# Substitutions in a minibinder against RlpA

The target is the bacterial probable endolytic peptidoglycan transglycosylase RlpA.

Target sequence: MIKHASKLLPFLLLALFASGCSSSSSKNPTAATDSYYQTGIASWYGGEYHGQPTASGEIFNKNAMTAAHRDLPFDTWIQVYNLENGYKIRVRINDRGPFVEGRIIDLSERAAEELGMKIAGLAQVGIEIVSGP

Starting binder sequence: SLALLYRYYLRFMHQPLEEEEDKEKYKKAFEKFLEKFKEEHGEEPSADQQFKGFEKFAKEFQKELKKLKQ

Predicted starting complex, target first:
């Protein structure tokens, strides 16, 4: 029986090249512009779904700091930055979606309120993973 | 149960479809998707099957909708 293996895998950064479409296309882009796990549009959902099971089976509570994401495992904690107003919050992933192109996260009603985007309905956000399940 | 597909359907319907004609196309497309999905997976698909199936459907529908607006 294998007891354990302690492996440290170094990250290799792969530089992506972006070249201008004009005639000199051999430029190396800088890679300093994206520090978030993901950026995109946040939306929110609330009272209509309150008390119903989420995709994880947990009962949706519009007043809890939770969110829906397409790919992150349930019970992942993320930090969400509102890039329009500078606010930030932490939410736990307990649901799936959104499916609208360009949208990356659906917040609970409470989370949207704390992020200062409830009235606007949408916000440009960045997200960072805080901890896994 | 197919409950997650219906939840995904409703959440998607409320957001990107501005014209009544587009809503009707979406309803019809979802009905065809659902029929095919049931034939493939039955009435008790896993949560992951429902998510993956709907994700693919939504991507294809949005792509087709963009072509029609050309």
């Amino acid at each position: 029986m294998i007891k354990h293996a302690s492996k440290l895998l170094p990250f290799l950064l792969l530089a992506l090249f972006a070249s201008g479409c004009s005639s000199s296309s051999s430029k190396n882009p800088t890679a300093a512009t994206d520090s978030y796990y993901q950026t995109g549009i946040a939306s929110w959902y609330g009272g209509e779904y309150h008390g119903q099971p989420t995709a994880s089976g947990e009962i949706f509570n519009k007043n809890a700091m939770t969110a829906a994401h397409r790919d992150l495992p349930f019970d992942t904690w993320i930090q969400v930055y509102n890039l329009e107003n500078g606010y930030k919050i932490r939410v736990r992933i307990n649901d799936r979606g959104p499916f609208v192109e360009g949208r990356i996260i659906d917040l609970s009603e409470r989370a949207a309120e704390e992020l200062g985007m409830k009235i606007a309905g949408l916000a440009q956000v960045g997200i960072e993973i805080v901890s896994g399940p | 149960s197919l409950a997650l597909l219906y939840r995904y359907y409703l959440r998607f319907m409320h957001q990107p479809l501005e014209e009544e004609e587009d809503k009707e196309k979406y309803k019809k497309a979802f009905e065809k998707f659902l029929e095919k999905f049931k034939e493939e997976h039955g009435e008790e698909p896993s949560a992951d099957q429902q998510f993956k199936g709907f994700e693919k459907f939504a991507k294809e529908f949005q792509k087709e909708l963009k072509k029609l607006k050309q």

Structures and outcomes here are computed, not measured, with each substitution's effect inferred from how the predicted interface scores.

## Tyr8 to Ile and Phe51 to Met

Changing binder Tyr8 to Ile and Phe51 to Met scores far below the start, our initial working design. Both original rings rest against target Phe99, and Phe51 also meets target Arg70 and Arg96. The candidate cannot be placed reliably, perhaps through lost aromatic packing, though neither substitution is tested alone.

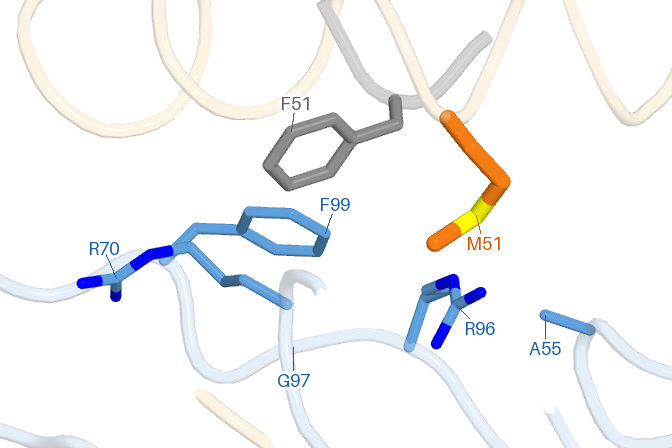
Phe51 to Met, with the old side chain gray, the new one orange, and target residues including Arg70, Arg96 and Phe99 blue. Throughout, dashed lines are the polar contacts of just the one model drawn; the text follows the consensus of the predictions, so the two can differ.

## Leu10 to Arg

Leu10 to Arg scores far below the working design. The leucine only grazes target Tyr49, yet with arginine the binding arrangement becomes uncertain. So slight a contact does not explain the drop.

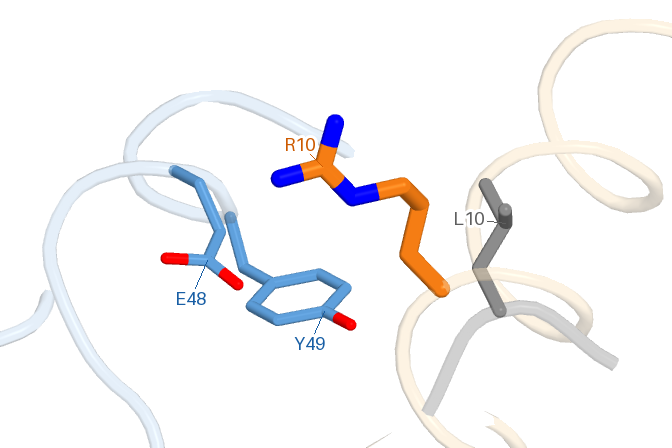
Leu10 to Arg beside target Glu48 and Tyr49.

## Arg7 to Met and Arg11 to Met

With Arg7 to Met and Arg11 to Met, the candidate falls far below the working design. Both arginines form salt bridges with target Asp95, and Arg11 also pairs with target Asp106. They hydrogen-bond to the target backbone too, at Pro53 and Arg96 respectively. Methionine is long but neutral and cannot donate these bonds, which probably explains why no convincing complex emerges.

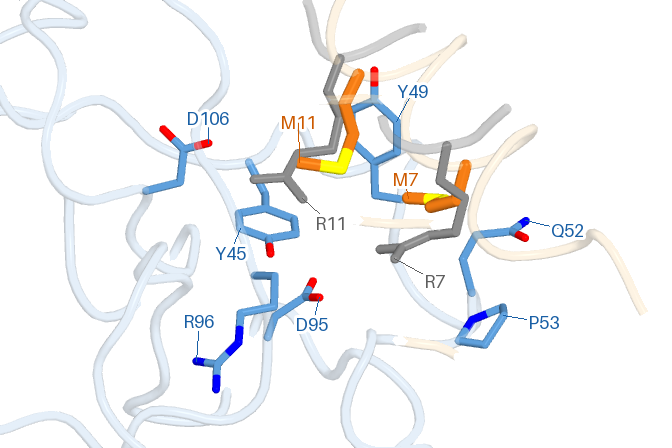
Arg7 to Met and Arg11 to Met among target Tyr49, Pro53, Asp95, Arg96 and Asp106.

## Phe54 to Tyr

Phe54 to Tyr puts the score far below that of the working design. The phenylalanine lies against target Phe99, whereas the tyrosine candidate has no dependable placement. The added hydroxyl may be costly to bury there without a partner.

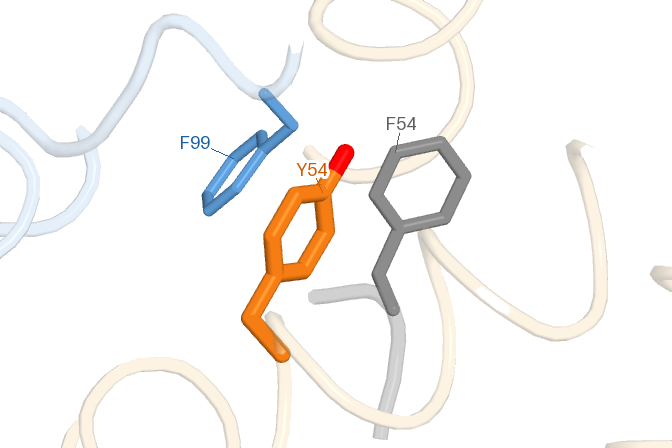
Phe54 to Tyr next to target Phe99.

## Leu4 to Arg and Arg7 to Leu

Together, Leu4 to Arg and Arg7 to Leu score far below the working design. Leu4 normally covers target Ala55, while Arg7 engages target Asp95 and the Pro53 backbone. The docking becomes uncertain although net charge is unchanged, suggesting that the arginine's location matters.

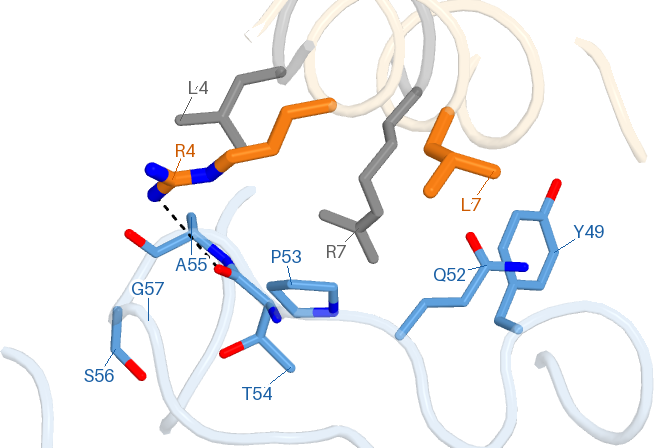
Leu4 to Arg and Arg7 to Leu near target Tyr49, Pro53, Thr54 and Ala55.

## Tyr8 to Phe, Gln15 to Met and Phe51 to Gly

The candidate combining Tyr8 to Phe, Gln15 to Met and Phe51 to Gly scores far below the working design. Originally Gln15 touches target Arg103 and both rings touch target Phe99; the new contacts cannot be trusted. Glycine removes packing and may loosen the binder's third helix, but the lost hydroxyl or amide could also matter.

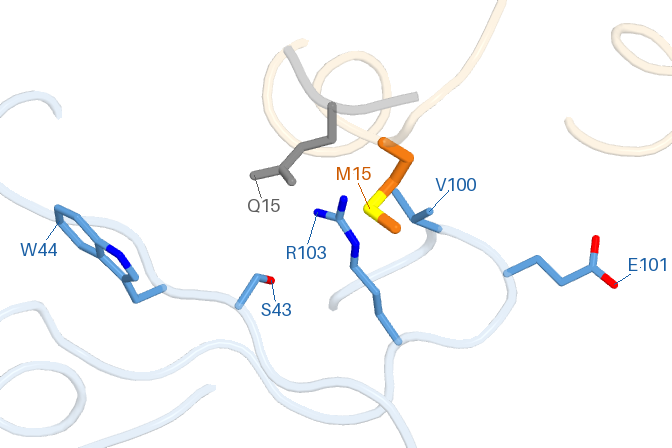
Gln15 to Met, overlaid on the working design's pose, near target Val100, Glu101 and Arg103.

## Arg7 to Tyr, Tyr8 to Leu and Lys63 to Glu

Arg7 to Tyr, Tyr8 to Leu and Lys63 to Glu jointly land far below the working design, with no reliable docking. Tyrosine cannot reproduce Arg7's salt bridge to target Asp95, and leucine offers target Phe99 no ring. These seem likelier causes than the change at Lys63, which has no persistent target contact.

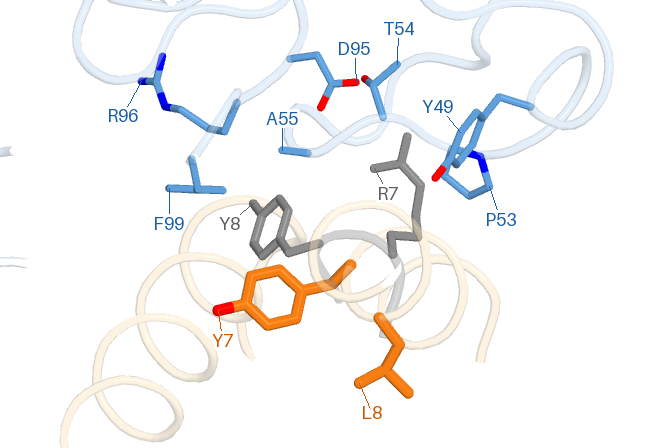
Arg7 to Tyr and Tyr8 to Leu with target Pro53, Asp95, Arg96 and Phe99.

## Asp22 to Glu

Asp22 to Glu scores far above the working design and is carried forward. The position lies in the binder's second helix, and neither side chain keeps contact with the target, so contacts do not explain the gain. Glutamate suits helices better than aspartate and may steady the fold.

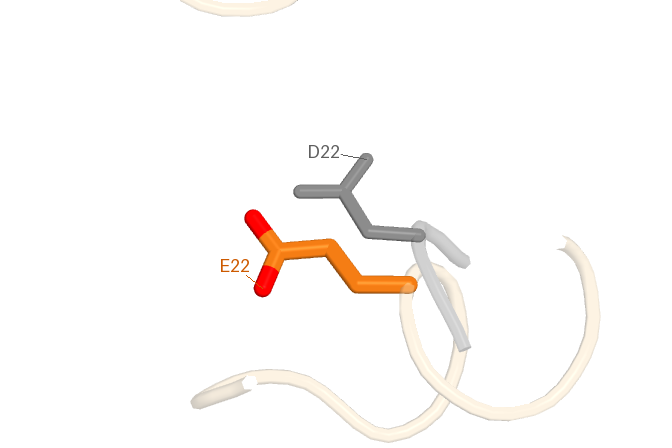
Asp22 to Glu, with no target residue close enough to draw.

## His14 to Arg

His14 to Arg comes in far below the new working design. Histidine only brushes target Glu48 and Tyr49, while arginine makes a salt bridge to Glu48. Elsewhere, binder Gln15 replaces Pro16 against target Val100, and binder Gln62 gains packing against target Glu101. That rearrangement may carry a cost, but the cause is unclear; a new salt bridge does not guarantee improvement.

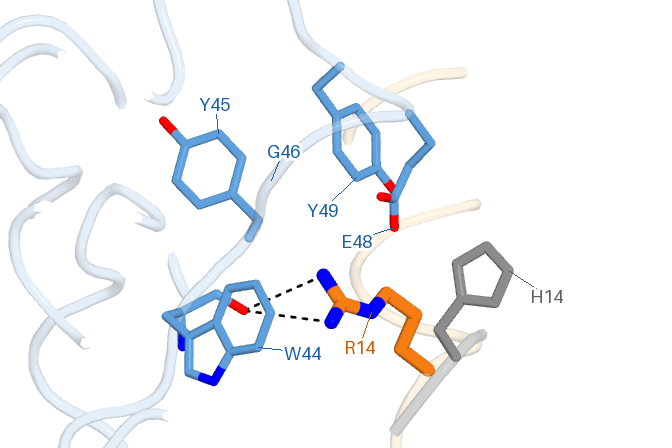
His14 to Arg near target Trp44, Tyr45, Glu48 and Tyr49.

## Arg11 to Asn

With Arg11 to Asn, the score drops far below the working design's. Arg11 lies against target Tyr45 and Tyr49, pairs with target Asp95 and Asp106, and bonds to the target's Arg96 backbone. Asparagine lacks both the reach and the charge, and no credible complex remains. This isolated change points to Arg11 as an anchor.

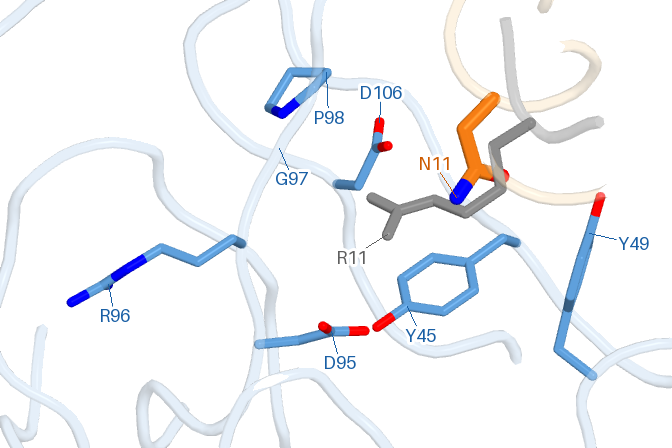
Arg11 to Asn, overlaid on the working design's pose, among target Tyr45, Tyr49, Asp95 and Asp106.

## His14 to Arg, Phe54 to His and Gln62 to Ile

Combining His14 to Arg, Phe54 to His and Gln62 to Ile scores far below the working design and leaves the placement unresolved. Histidine offers target Phe99 a more polar ring, and isoleucine cannot make Gln62's hydrogen bonds to the target backbone at Phe99 and Glu101. Since Arg14 is unfavorable alone, the cost of the other substitutions is uncertain.

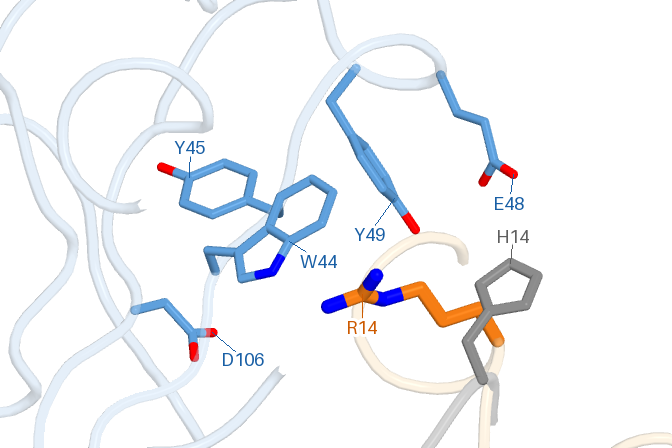
His14 to Arg with target Tyr45, Glu48, Tyr49 and Asp106.

## Leu10 to Arg, His14 to Asn and Glu19 to Asn

The candidate carrying Leu10 to Arg, His14 to Asn and Glu19 to Asn scores above the working design and replaces it. Arg10 trades leucine's glancing contact with target Tyr49 for a hydrogen bond to target Gln52. Asn14 has no steady partner here, and loop position 19 has none before or after. Arg10 alone fared badly in the starting design, so its effect apparently depends on context, whether the new asparagines or Glu22.

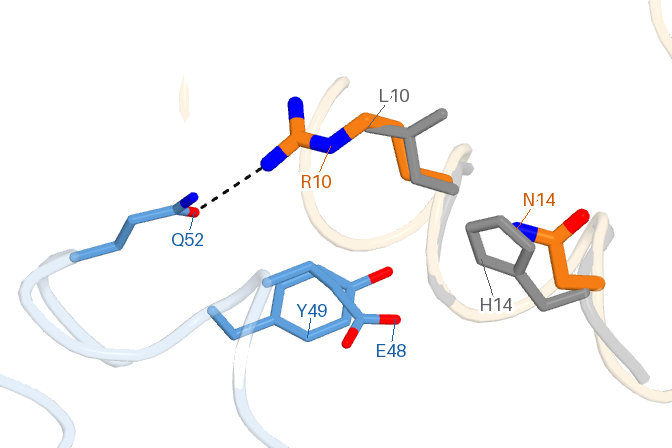
Leu10 to Arg and His14 to Asn beside target Glu48, Tyr49 and Gln52.

## Phe12 to Leu

Phe12 to Leu scores below the working design. The ring spans target Phe99 and Val100, but leucine reaches only Phe99. Binder Gln15 again takes over from Pro16 at target Val100, and binder Asn14 gains hydrogen bonds to target Glu48 and Tyr49. These apparently fail to compensate for the reduced hydrophobic coverage.

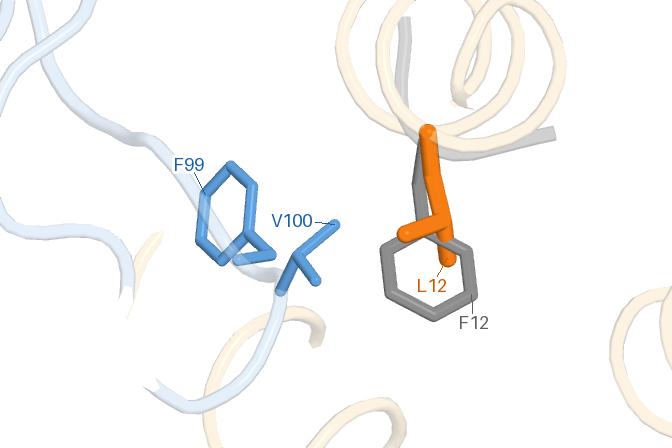
Phe12 to Leu with target Phe99 and Val100.

## Leu4 to Gln

Leu4 to Gln scores about level with the working design, which keeps its leucine. Packing against target Ala55 gives way to hydrogen bonds with the target backbone at Pro53 and Thr54, seemingly an even exchange.

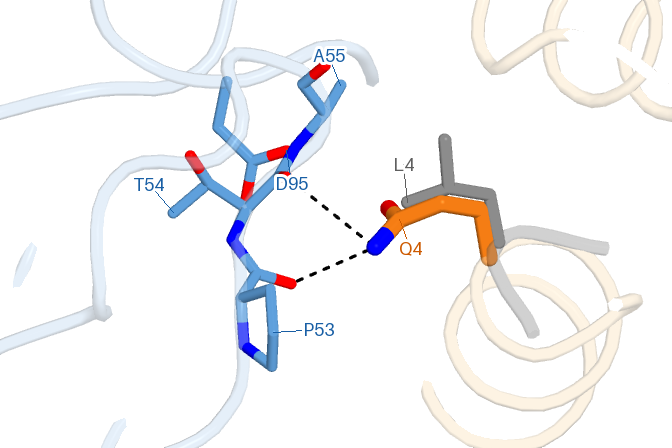
Leu4 to Gln near target Pro53, Thr54 and Ala55.

## Arg7 to Asn, Phe51 to Leu and Phe54 to Ser

Arg7 to Asn, Phe51 to Leu and Phe54 to Ser take the candidate far below the working design, with no trustworthy pose. Asparagine cannot keep the salt bridge to target Asp95, and both phenylalanine rings are withdrawn from target Phe99. Either loss could contribute.

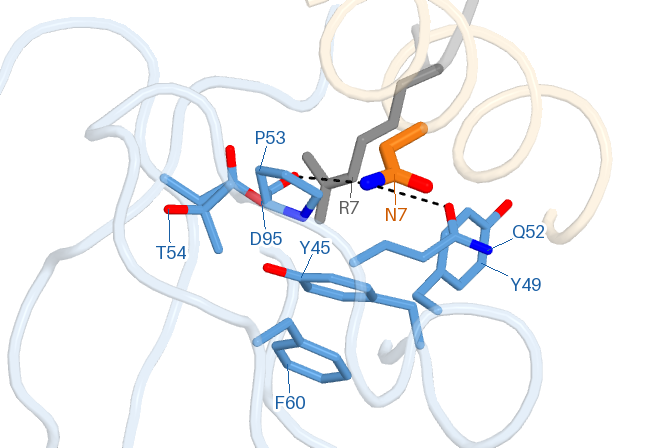
Arg7 to Asn among target Tyr49, Pro53, Thr54 and Asp95.

## Pro16 to Leu and Phe51 to Thr

Pro16 to Leu with Phe51 to Thr scores above the working design, and both are kept. Leu16 touches target Val100 as proline did. Thr51 retains target Arg96 and Phe99 but gives up Arg70, while binder Arg7 loses its packing against target Tyr49. Leucine may suit the first helix better than proline, although the credit cannot be divided. Position 51 evidently needs no ring in this setting.

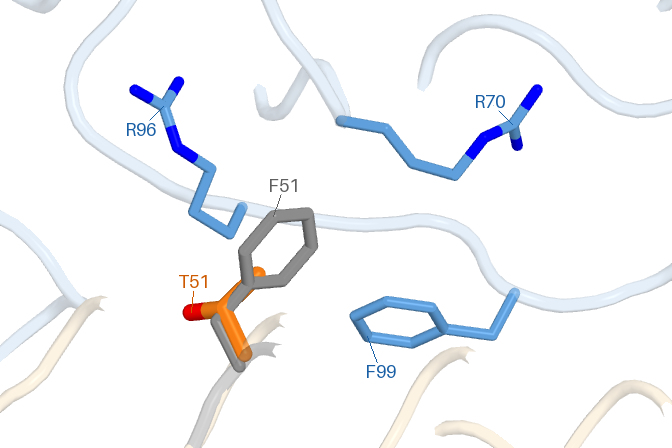
Phe51 to Thr with target Arg70, Arg96 and Phe99.

## The design with its accumulated substitutions

The best design scores far above the start and has a confidently predicted interface. It carries Leu10 to Arg, His14 to Asn, Pro16 to Leu, Glu19 to Asn, Asp22 to Glu and Phe51 to Thr.

Final sequence: SLALLYRYYRRFMNQLLENEEEKEKYKKAFEKFLEKFKEEHGEEPSADQQTKGFEKFAKEFQKELKKLKQ

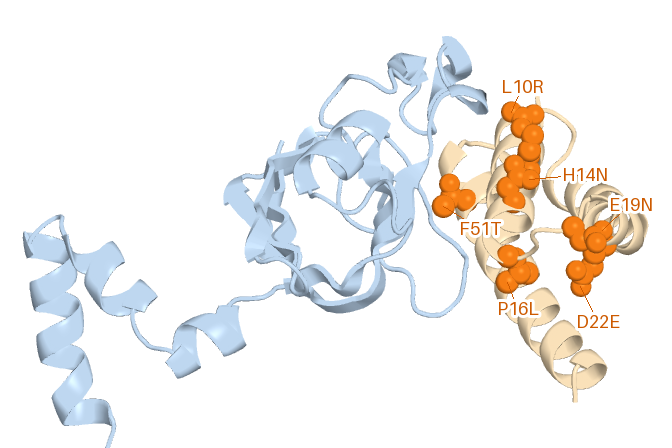
The final complex, with the target pale blue, the binder pale orange and the substituted side chains as orange spheres.

The predictions favor long, positively charged side chains at binder positions 7 and 11, where arginines engage target Asp95 and nearby backbone, and Arg11 also reaches target Asp106. The evidence is firmest for Arg11, since Arg7 is only ever changed alongside other residues.

They also favor a largely hydrophobic enclosure around target Phe99 and Val100, supplied by binder Tyr8, Phe12, Leu16 and Phe54, with threonine sufficient at 51. Around it, the best design uses Gln62 to bond to the target backbone, Glu55 to pair with target Arg70, and Lys66 to pair with target Glu101. Binder position 4 accepts leucine or glutamine, and glutamate is preferred to aspartate at 22, away from the interface.

For predicted binding, the binder changes to avoid are neutral replacements for Arg7 and Arg11, leucine at 12, arginine at 14 and a more polar side chain at 54. Arginine at 10 is favored only in combination with other substitutions.